User: The target is the cobalamin biosynthesis protein CbiX from Candidatus Riflebacteria, possibly one domain of it: MTTATYSLLVFHGSARETAGNAATSFADKLRSANCQRDFSICFLRGAEPVLDKAIATVIADGHKKLRLIPLFLLPGSHTSEEIPAIVERFRKENPAVEFEVCECLVHSPQFVDFVADQITRD

The starting binder is a nanobody: QVQLQESGGGLVQAGGSLRLSCAASGRTISKFDAGWFRQAPGKEREFVATISWSGGSTYYTDSVKGRFTISRDNAKNTVYLQMNSLKPDDTAVYYCAAWPAYIVSRNGPKSSGYWGQGTQVTVSS

Backbone model:
């Protein structure tokens, strides 16, 4: 039984294998970059595991606090409709589990700083 | 789908060494992270060591650092635990586990993935 928040990195996904490989490579980089907590990657479509399966697996492992981190640049139907509908279904089935759904990357000050650095560097 | 079989356990005197093997069958585990876990009587199963699918990252529980080494041979579909300088406190059933690499965990998942039946390691004083 864990009390720490478990994160799921939610990629949009793509039928292209190169997109799935990039997500796995990014996760490996996070593991190496002194990320001290466990997490999973998952996809809305086009690659395994899909978000539903990823949530079910994490709940079965006994996690009670789930943080969904959309790795989408912009908000849209995924953030306003698709992800909330999936989360609501799991809330009803698992009332003891807390869900947090983070905002998209454009709302992150750290992401803005990164992009500003790219614009201004030589 | 994946079956894991541990071997190499047994009785050894304190200060001795053992090498555990975990052979996977049914399908390759070359895209799976893997680990060794142990459970002493009356205690919860605890993480011992984990290794990434590529072998590039390894993690150890503090009590075994410097004494145990996890490795893998993907061509043989096998994961190993070299256990040196064994202590009586290392006495436990040792389990091998493998899980998909999309579960990113230094200490391994609690129950997700495939698990072996376990092999007994007994360290006598």
């Amino acid at each position: 039984m864990t009390t720490a928040t478990y994160s799921l990195l939610v990629f949009h996904g793509s039928a292209r294998e190169t997109a799935g490989n990039a997500a796995t490579s990014f996760a490996d980089k996070l593991r190496s970059a002194n990320c001290q907590r466990d997490f999973s990657i998952c996809f809305l479509r086009g690659a395994e595991p899909v978000l539903d399966k990823a949530i079910a697996t994490v709940i079965a492992d006994g996690h009670k606090k789930l943080r969904l981190i959309p790795l989408f640049l912009l908000p849209g139907s995924h953030t306003s409709e698709e992800i909330p509908a999936i989360v609501e279904r799991f809330r009803k089935e698992n009332p003891a589990v807390e869900f947090e759904v983070c905002e998209c990357l454009v709302h992150s000050p750290q992401f803005v700083d990164f992009v500003a650095d790219q614009i201004t560097r030589d | 789908q994946v079956q894991l079989q541990e071997s190499g356990g047994g009785l050894v005197q304190a200060g001795g060494s053992l090498r555990l093997s975990c052979a996977a069958s049914g399908r390759t585990i070359s895209k799976f992270d893997a680990g060794w876990f142990r459970q002493a009587p009356g205690k919860e199963r605890e993480f011992v060591a984990t290794i990434s699918w590529s072998g590039g990252s390894t993690y150890y529980t503090d009590s075994v650092k410097g004494r145990f080494t996890i490795s893998r041979d993907n061509a043989k579909n096998t994961v190993y635990l070299q256990m040196n300088s064994l202590k009586p406190d290392d006495t436990a059933v040792y389990y091998c586990a493998a899980w998909p690499a999309y579960i990113v965990s230094r200490n391994g998942p609690k129950s997700s993935g495939y698990w072996g039946q376990g092999t007994q390691v007994t360290v006598s004083s």

Where does it sit?

Expert: Every structure and outcome here is predicted, and none of these binders has been made or tested. Numbering runs sequentially along each chain, not by an antibody scheme.

In the binder's CDR3, Y102 and V104 pair backbone to backbone with target strand residues I41 and F39. Binder S105 and R106 hydrogen-bond to target D38, and binder S111 and S112 to target D61. CDR1 and CDR2 meet the target helix carrying D28 and R31. Each variant is compared with the reference, the best design so far.

User: What does P109H+S111R do to the binder?

Expert: P109 grazes target D61, which S111 holds through backbone and side-chain hydrogen bonds. The modelled interface deteriorates. H109 finds no steady partner, R111 only brushes target A60 and D61, and binder S112 loses a bond to D61. Loosening that site may be the cause.

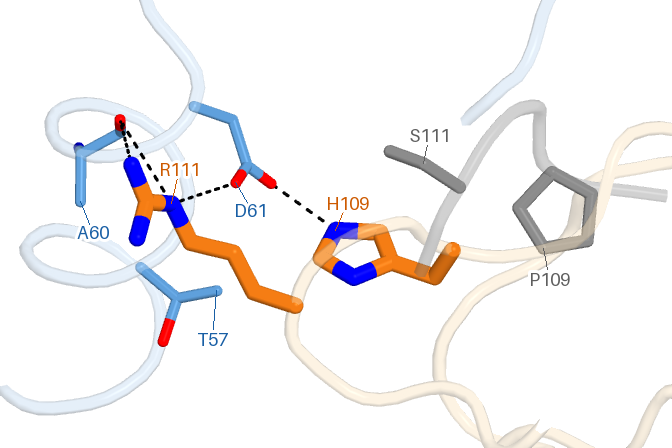
S111R and P109H near target T57, A60 and D61, with the old binder overlaid on the new pose, old side chains gray, new ones orange and target residues blue. These views use one predicted model apiece and draw its polar contacts as dashes; the text follows the consensus of the predictions, so the two can differ.

User: What about R106W+K110R+S112Q?

Expert: R106 hydrogen-bonds to target R31 and D38, K110 skims target D61, and S112 bonds to it. The modelled interface holds about level. W106 lies against target R31, Q36 and R37, R110 bonds to the D61 backbone, and Q112 rests on target T57. Gains probably offset lost bonds, and the reference stays.

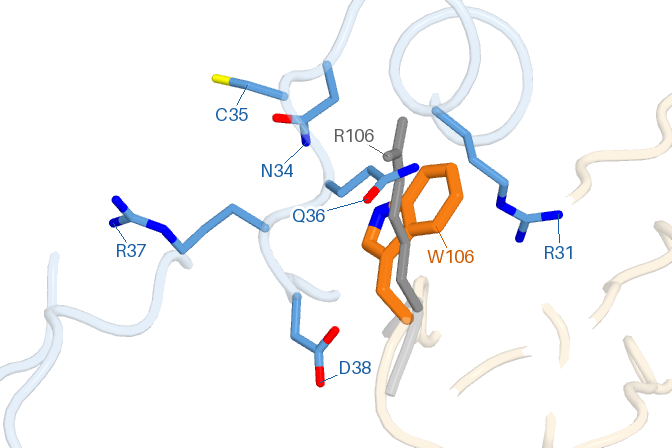
R106W beside target R31 and N34 through D38.

User: And F32Y+D33A+S112A?

Expert: F32 has no steady target contact, D33 forms a salt bridge with target R31, and S112 bonds to target D61. Little changes in the modelled interface, so the edits are dropped. None of the new residues engages the target, but binder T50 and S57 now bond to R31, perhaps compensating.

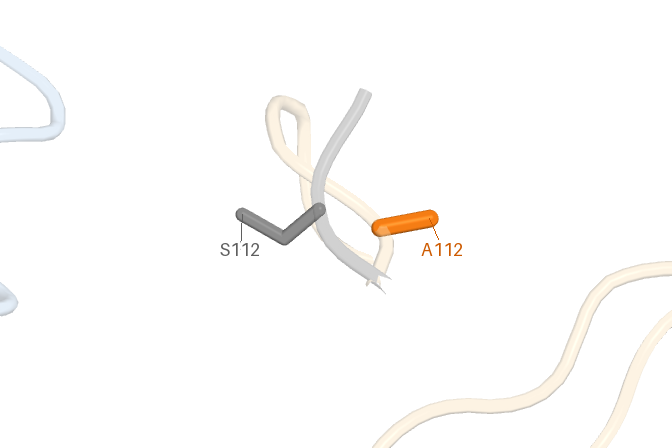
S112A, with the old binder overlaid on the new pose and no target residue close enough to draw.

User: How does S105A+S111R fare?

Expert: S105 hydrogen-bonds to target D38, and S111 to target D61. The modelled interface is about as good as before, and the reference stands. A105 still touches D38, while R111 keeps the backbone bond to D61 and reaches the backbone of target A60, which may make arginine tolerable here.

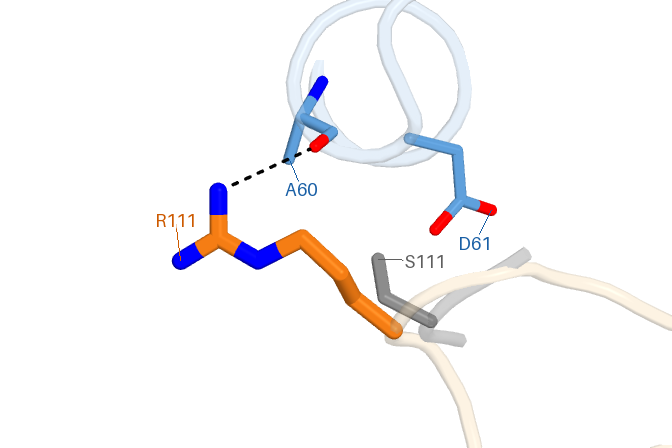
S111R beside target A60 and D61.

User: What happens with W53S+I103W+G113H?

Expert: W53 hydrogen-bonds to target D28, I103 lightly contacts target Y6, F39, S40 and T57, and G113 has no steady partner. The modelled interface deteriorates sharply. The binder cannot be placed reliably. Tryptophan might crowd the strand pairing, but no edit can be singled out.

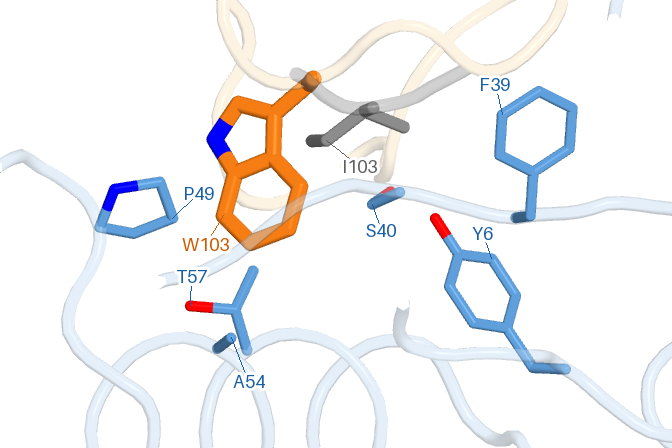
I103W among target Y6, F39, S40 and T57.

User: And Y102G+S105T?

Expert: Y102 pairs with the backbone of target I41 and lies against I41 and P49, while S105 bonds to target D38. The modelled interface improves, making this the reference. G102 keeps the pairing, T105 makes only glancing contact, and the binder shifts. Its K31 gains a salt bridge with target E17, and its Y59 bonds to target D28 and S32, while links to target R31, including binder D33's salt bridge, are lost. Removing the ring plausibly allows a better seating.

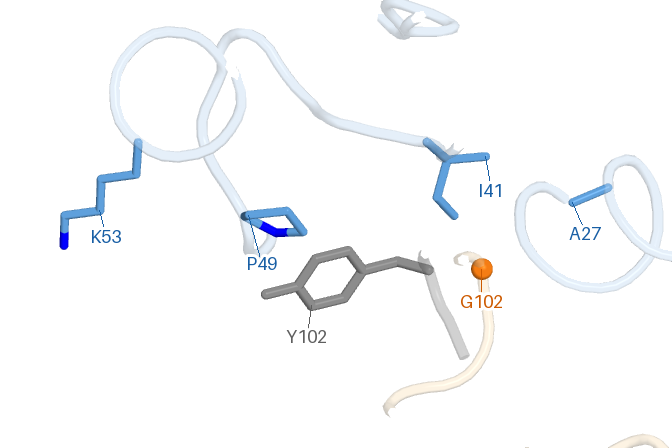
Y102G near target A27, I41, P49 and K53.

User: What comes of S52P+Y59F+S112Y?

Expert: S52 and S112 graze target D28 and T57 respectively, and Y59 bonds to target D28 and S32. There is a large deterioration in the modelled interface. P52 and Y112 settle against D28 and T57, but F59, lacking the hydroxyl, keeps only contact with target R31. Those lost bonds may matter, though proline could also strain CDR2.

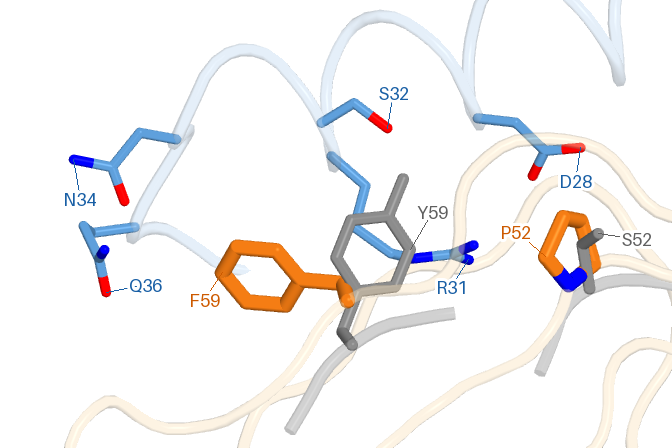
Y59F and S52P near target D28, R31 and S32.

User: What about W53S+G102Y+T105S?

Expert: W53 now rests on target N21, G102 pairs with target I41, and T105 skims target R31 and D38. The modelled interface deteriorates. S53 loses contact, and the binder shifts, recovering several starting contacts but giving up its bonds to target E17 and S32. This suggests that the residues at 102 and 105 help set the pose.

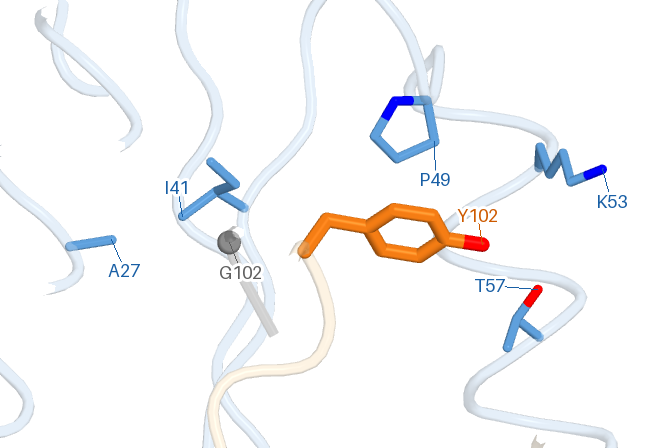
G102Y near target A27, I41 and P49.

User: And T50I+G56D+Y59W?

Expert: T50 and G56 have no steady target contacts, while Y59 engages target D28, R31 and S32. Here the modelled interface improves, and all three edits enter the reference. I50 presses on R31, and W59 covers D28 and R31 while still bonding to S32. D56 stays unengaged. Larger nonpolar surfaces probably suit the hydrocarbon stretch of R31, although the edits' shares are unknown.

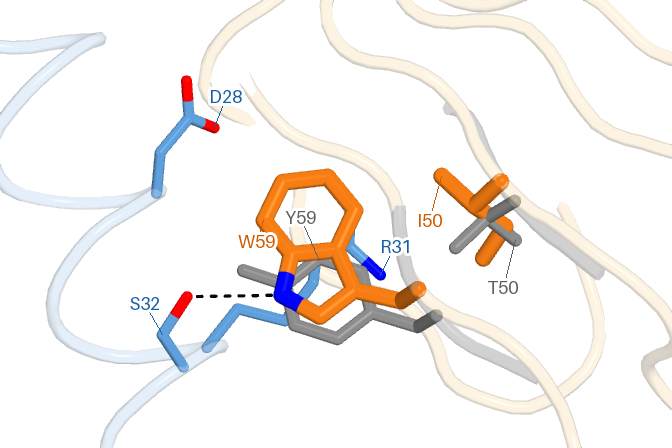
Y59W and T50I beside target D28, R31 and S32.

User: What does T105Q do alone?

Expert: T105 only brushes target R31 and D38. The edit improves the modelled interface and is carried forward. Q105 hydrogen-bonds to target Y6 and lies against Y6 and D38, and the backbone of binder I103 gains a bond to R31. Glutamine's length seems to bring a polar group within reach of Y6.

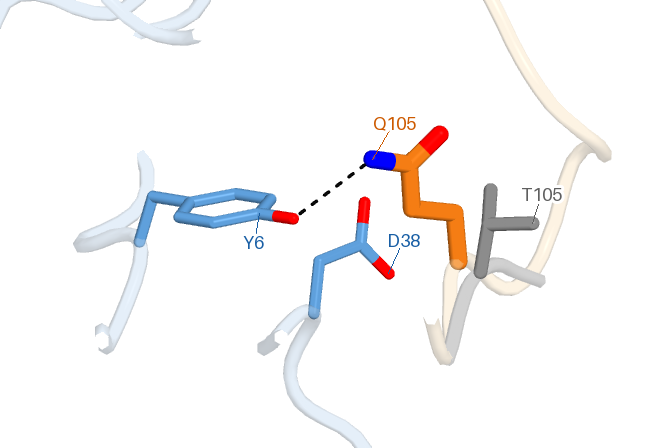
T105Q beside target Y6 and D38.

User: How about G102S+S111I?

Expert: G102 pairs with target I41, and S111 bonds to target D61. The modelled interface deteriorates greatly. Both backbone bonds survive, but I111 has no hydroxyl for D61. S102 presses on target I41 and P49, and binder I103 loses its hold on target R31 and S40. Either edit could be responsible.

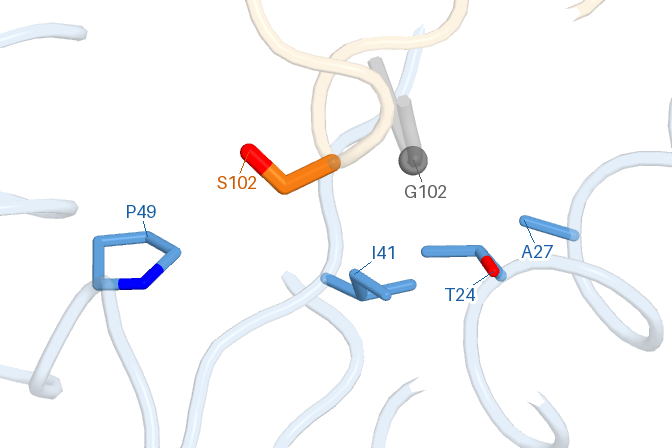
G102S among target T24, A27, I41 and P49.

User: And Q105T+S111V?

Expert: Q105 bonds to target Y6, and S111 to target D61. With this pair, the modelled interface deteriorates. T105 makes a backbone bond to target R31, and V111 touches target A60 while keeping its backbone bond to D61. Losing the side-chain bonds to Y6 and D61 is the likely cost.

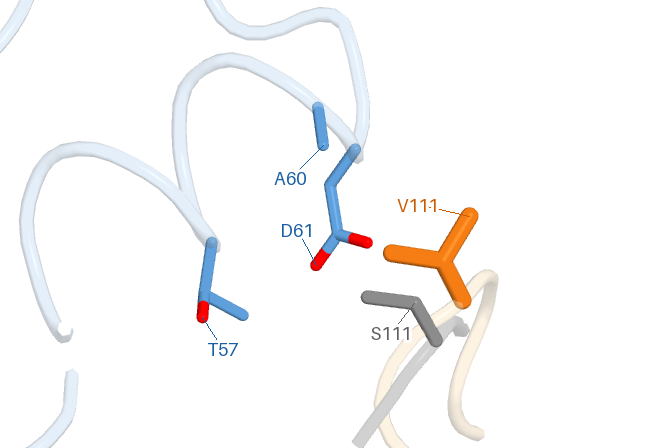
S111V near target T57, A60 and D61.

User: What does G102M do?

Expert: G102 meets target I41 through backbone alone. The modelled interface deteriorates steeply. M102 keeps that pairing and adds packing against target I41 and F43, and binder D33 regains its salt bridge, yet binder I103 loses its backbone bond to target R31. A side chain here may unseat the neighbouring loop, outweighing the added contact.

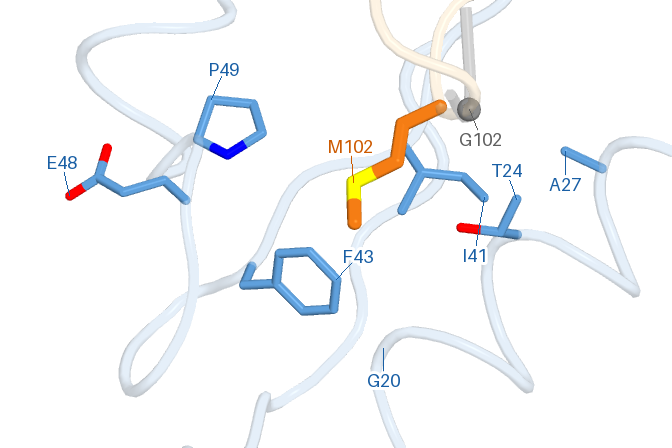
G102M among target T24, A27, I41, F43 and P49.

User: And G102N?

Expert: The same glycine, paired with target I41, is replaced. Again the modelled interface deteriorates by a wide margin. N102 adds a hydrogen bond to the I41 backbone, but binder I103's bond to target R31 disappears. Since polar and nonpolar replacements both suffer, glycine's small size or backbone freedom is probably what counts.

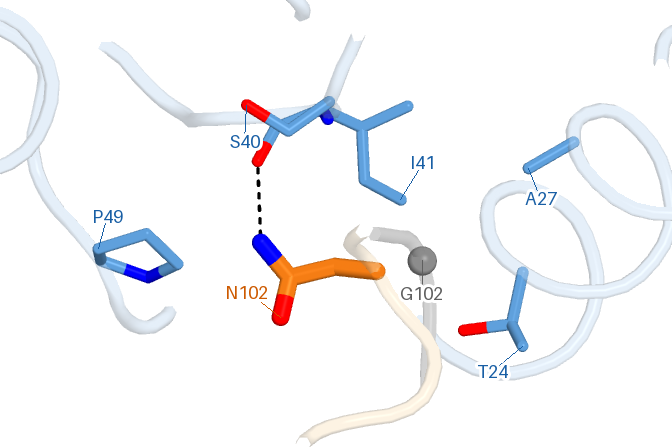
G102N near target A27, S40, I41 and P49.

User: What about A101D+Q105L+S111N?

Expert: A101 sits against target T24, Q105 bonds to target Y6, and S111 to target D61. The modelled interface deteriorates severely. No dependable pose emerges, so contacts cannot explain it. A charge beside T24 and the loss of glutamine's amide are both possible causes.

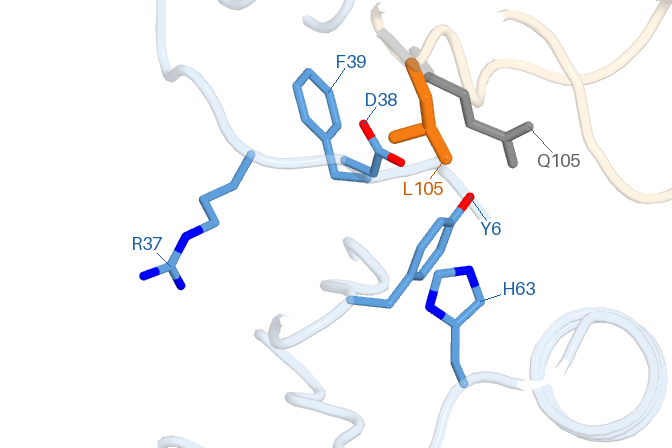
Q105L near target Y6, D38 and H63, with the variant overlaid on the reference pose.

User: How does D33L+S111R fare?

Expert: D33 lies near the like-charged target D28, and S111 bonds to target D61. The result is a much deteriorated modelled interface. L33 removes the repulsion but hardly reaches target D28 and R31, while R111 trades D61 for target A60. Releasing D61 may outweigh any relief.

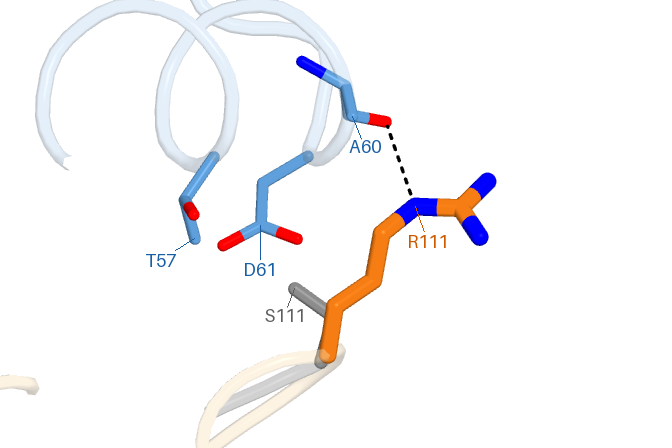
S111R near target T57, A60 and D61.

User: And I50M+R106E+S111R?

Expert: I50 rests on target R31, R106 touches target Q36 and bonds to D38, and S111 holds target D61. The modelled interface deteriorates heavily, even though M50 retains R31 and R111 forms a salt bridge with D61. E106 keeps the backbone bond but loses Q36, and its charge may suit the acidic D38 poorly. The contacts leave the size of the drop unexplained.

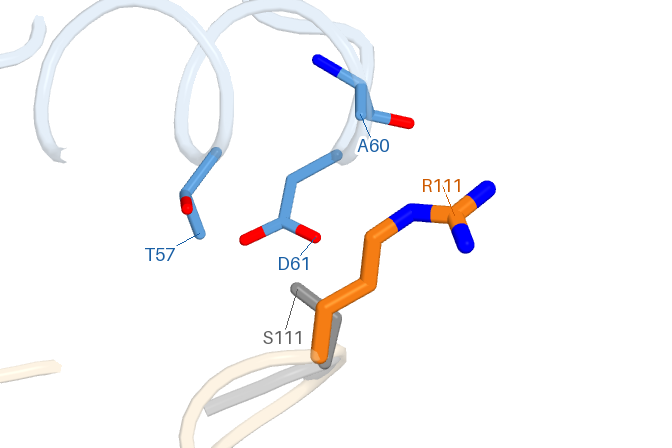
S111R alongside target T57, A60 and D61.

User: What does S111D do?

Expert: S111 bonds to target D61 through both backbone and hydroxyl. The modelled interface deteriorates. D111 keeps the backbone bond but replaces a hydrogen-bond donor with a negative charge beside D61, so the lost bond and repulsion are the likely reasons.

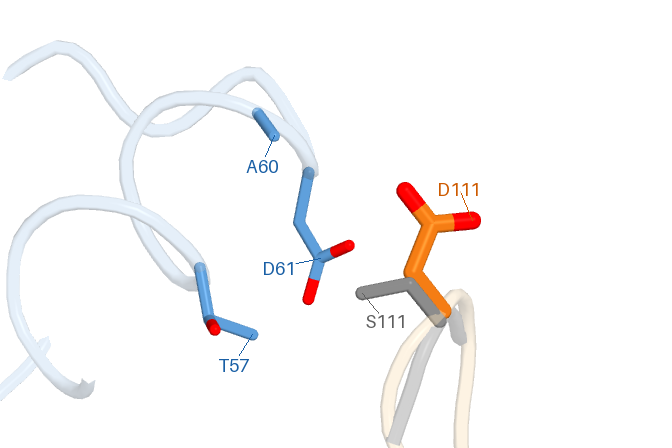
S111D near target T57, A60 and D61.

User: Which design comes out best overall?

Expert: The one carrying T50I+G56D+Y59W+Y102G+S105Q relative to the start. Its modelled interface is greatly improved and confidently predicted.

Its sequence is: QVQLQESGGGLVQAGGSLRLSCAASGRTISKFDAGWFRQAPGKEREFVAIISWSGDSTWYTDSVKGRFTISRDNAKNTVYLQMNSLKPDDTAVYYCAAWPAGIVQRNGPKSSGYWGQGTQVTVSS

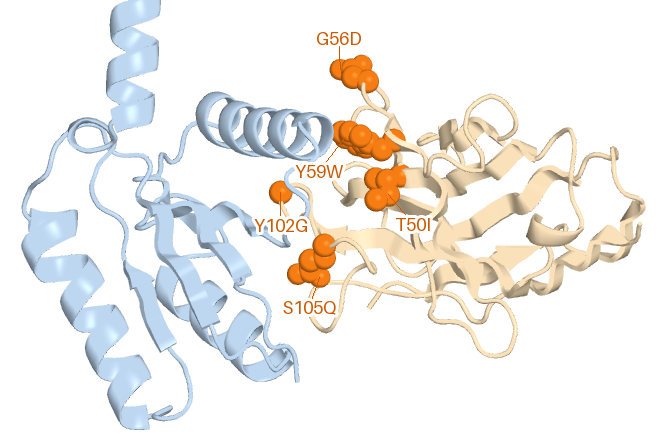
The whole final complex, with the target pale blue, the binder pale orange and side chains that differ from the start as orange spheres.

User: What does this target want from a binder?

Expert: The predictions favor a CDR3 whose backbone follows the target strand, with binder G102 on target I41, binder V104 on target F39 and binder R106 on target D38. They favor glycine at 102, a long polar glutamine at 105 to reach target Y6, and a small donor, serine, at 111 for target D61. Against the target helix, binder I50 and W59, introduced together, supply nonpolar bulk around R31 while keeping a bond to S32, and binder K31 offers a positive charge to target E17.

They disfavor a side chain at 102, even one that adds contacts, and a negative charge at 111. Larger residues at 111 never accompany an improvement, and removing the donor at 59 looks risky, though both cautions rest mainly on combined edits.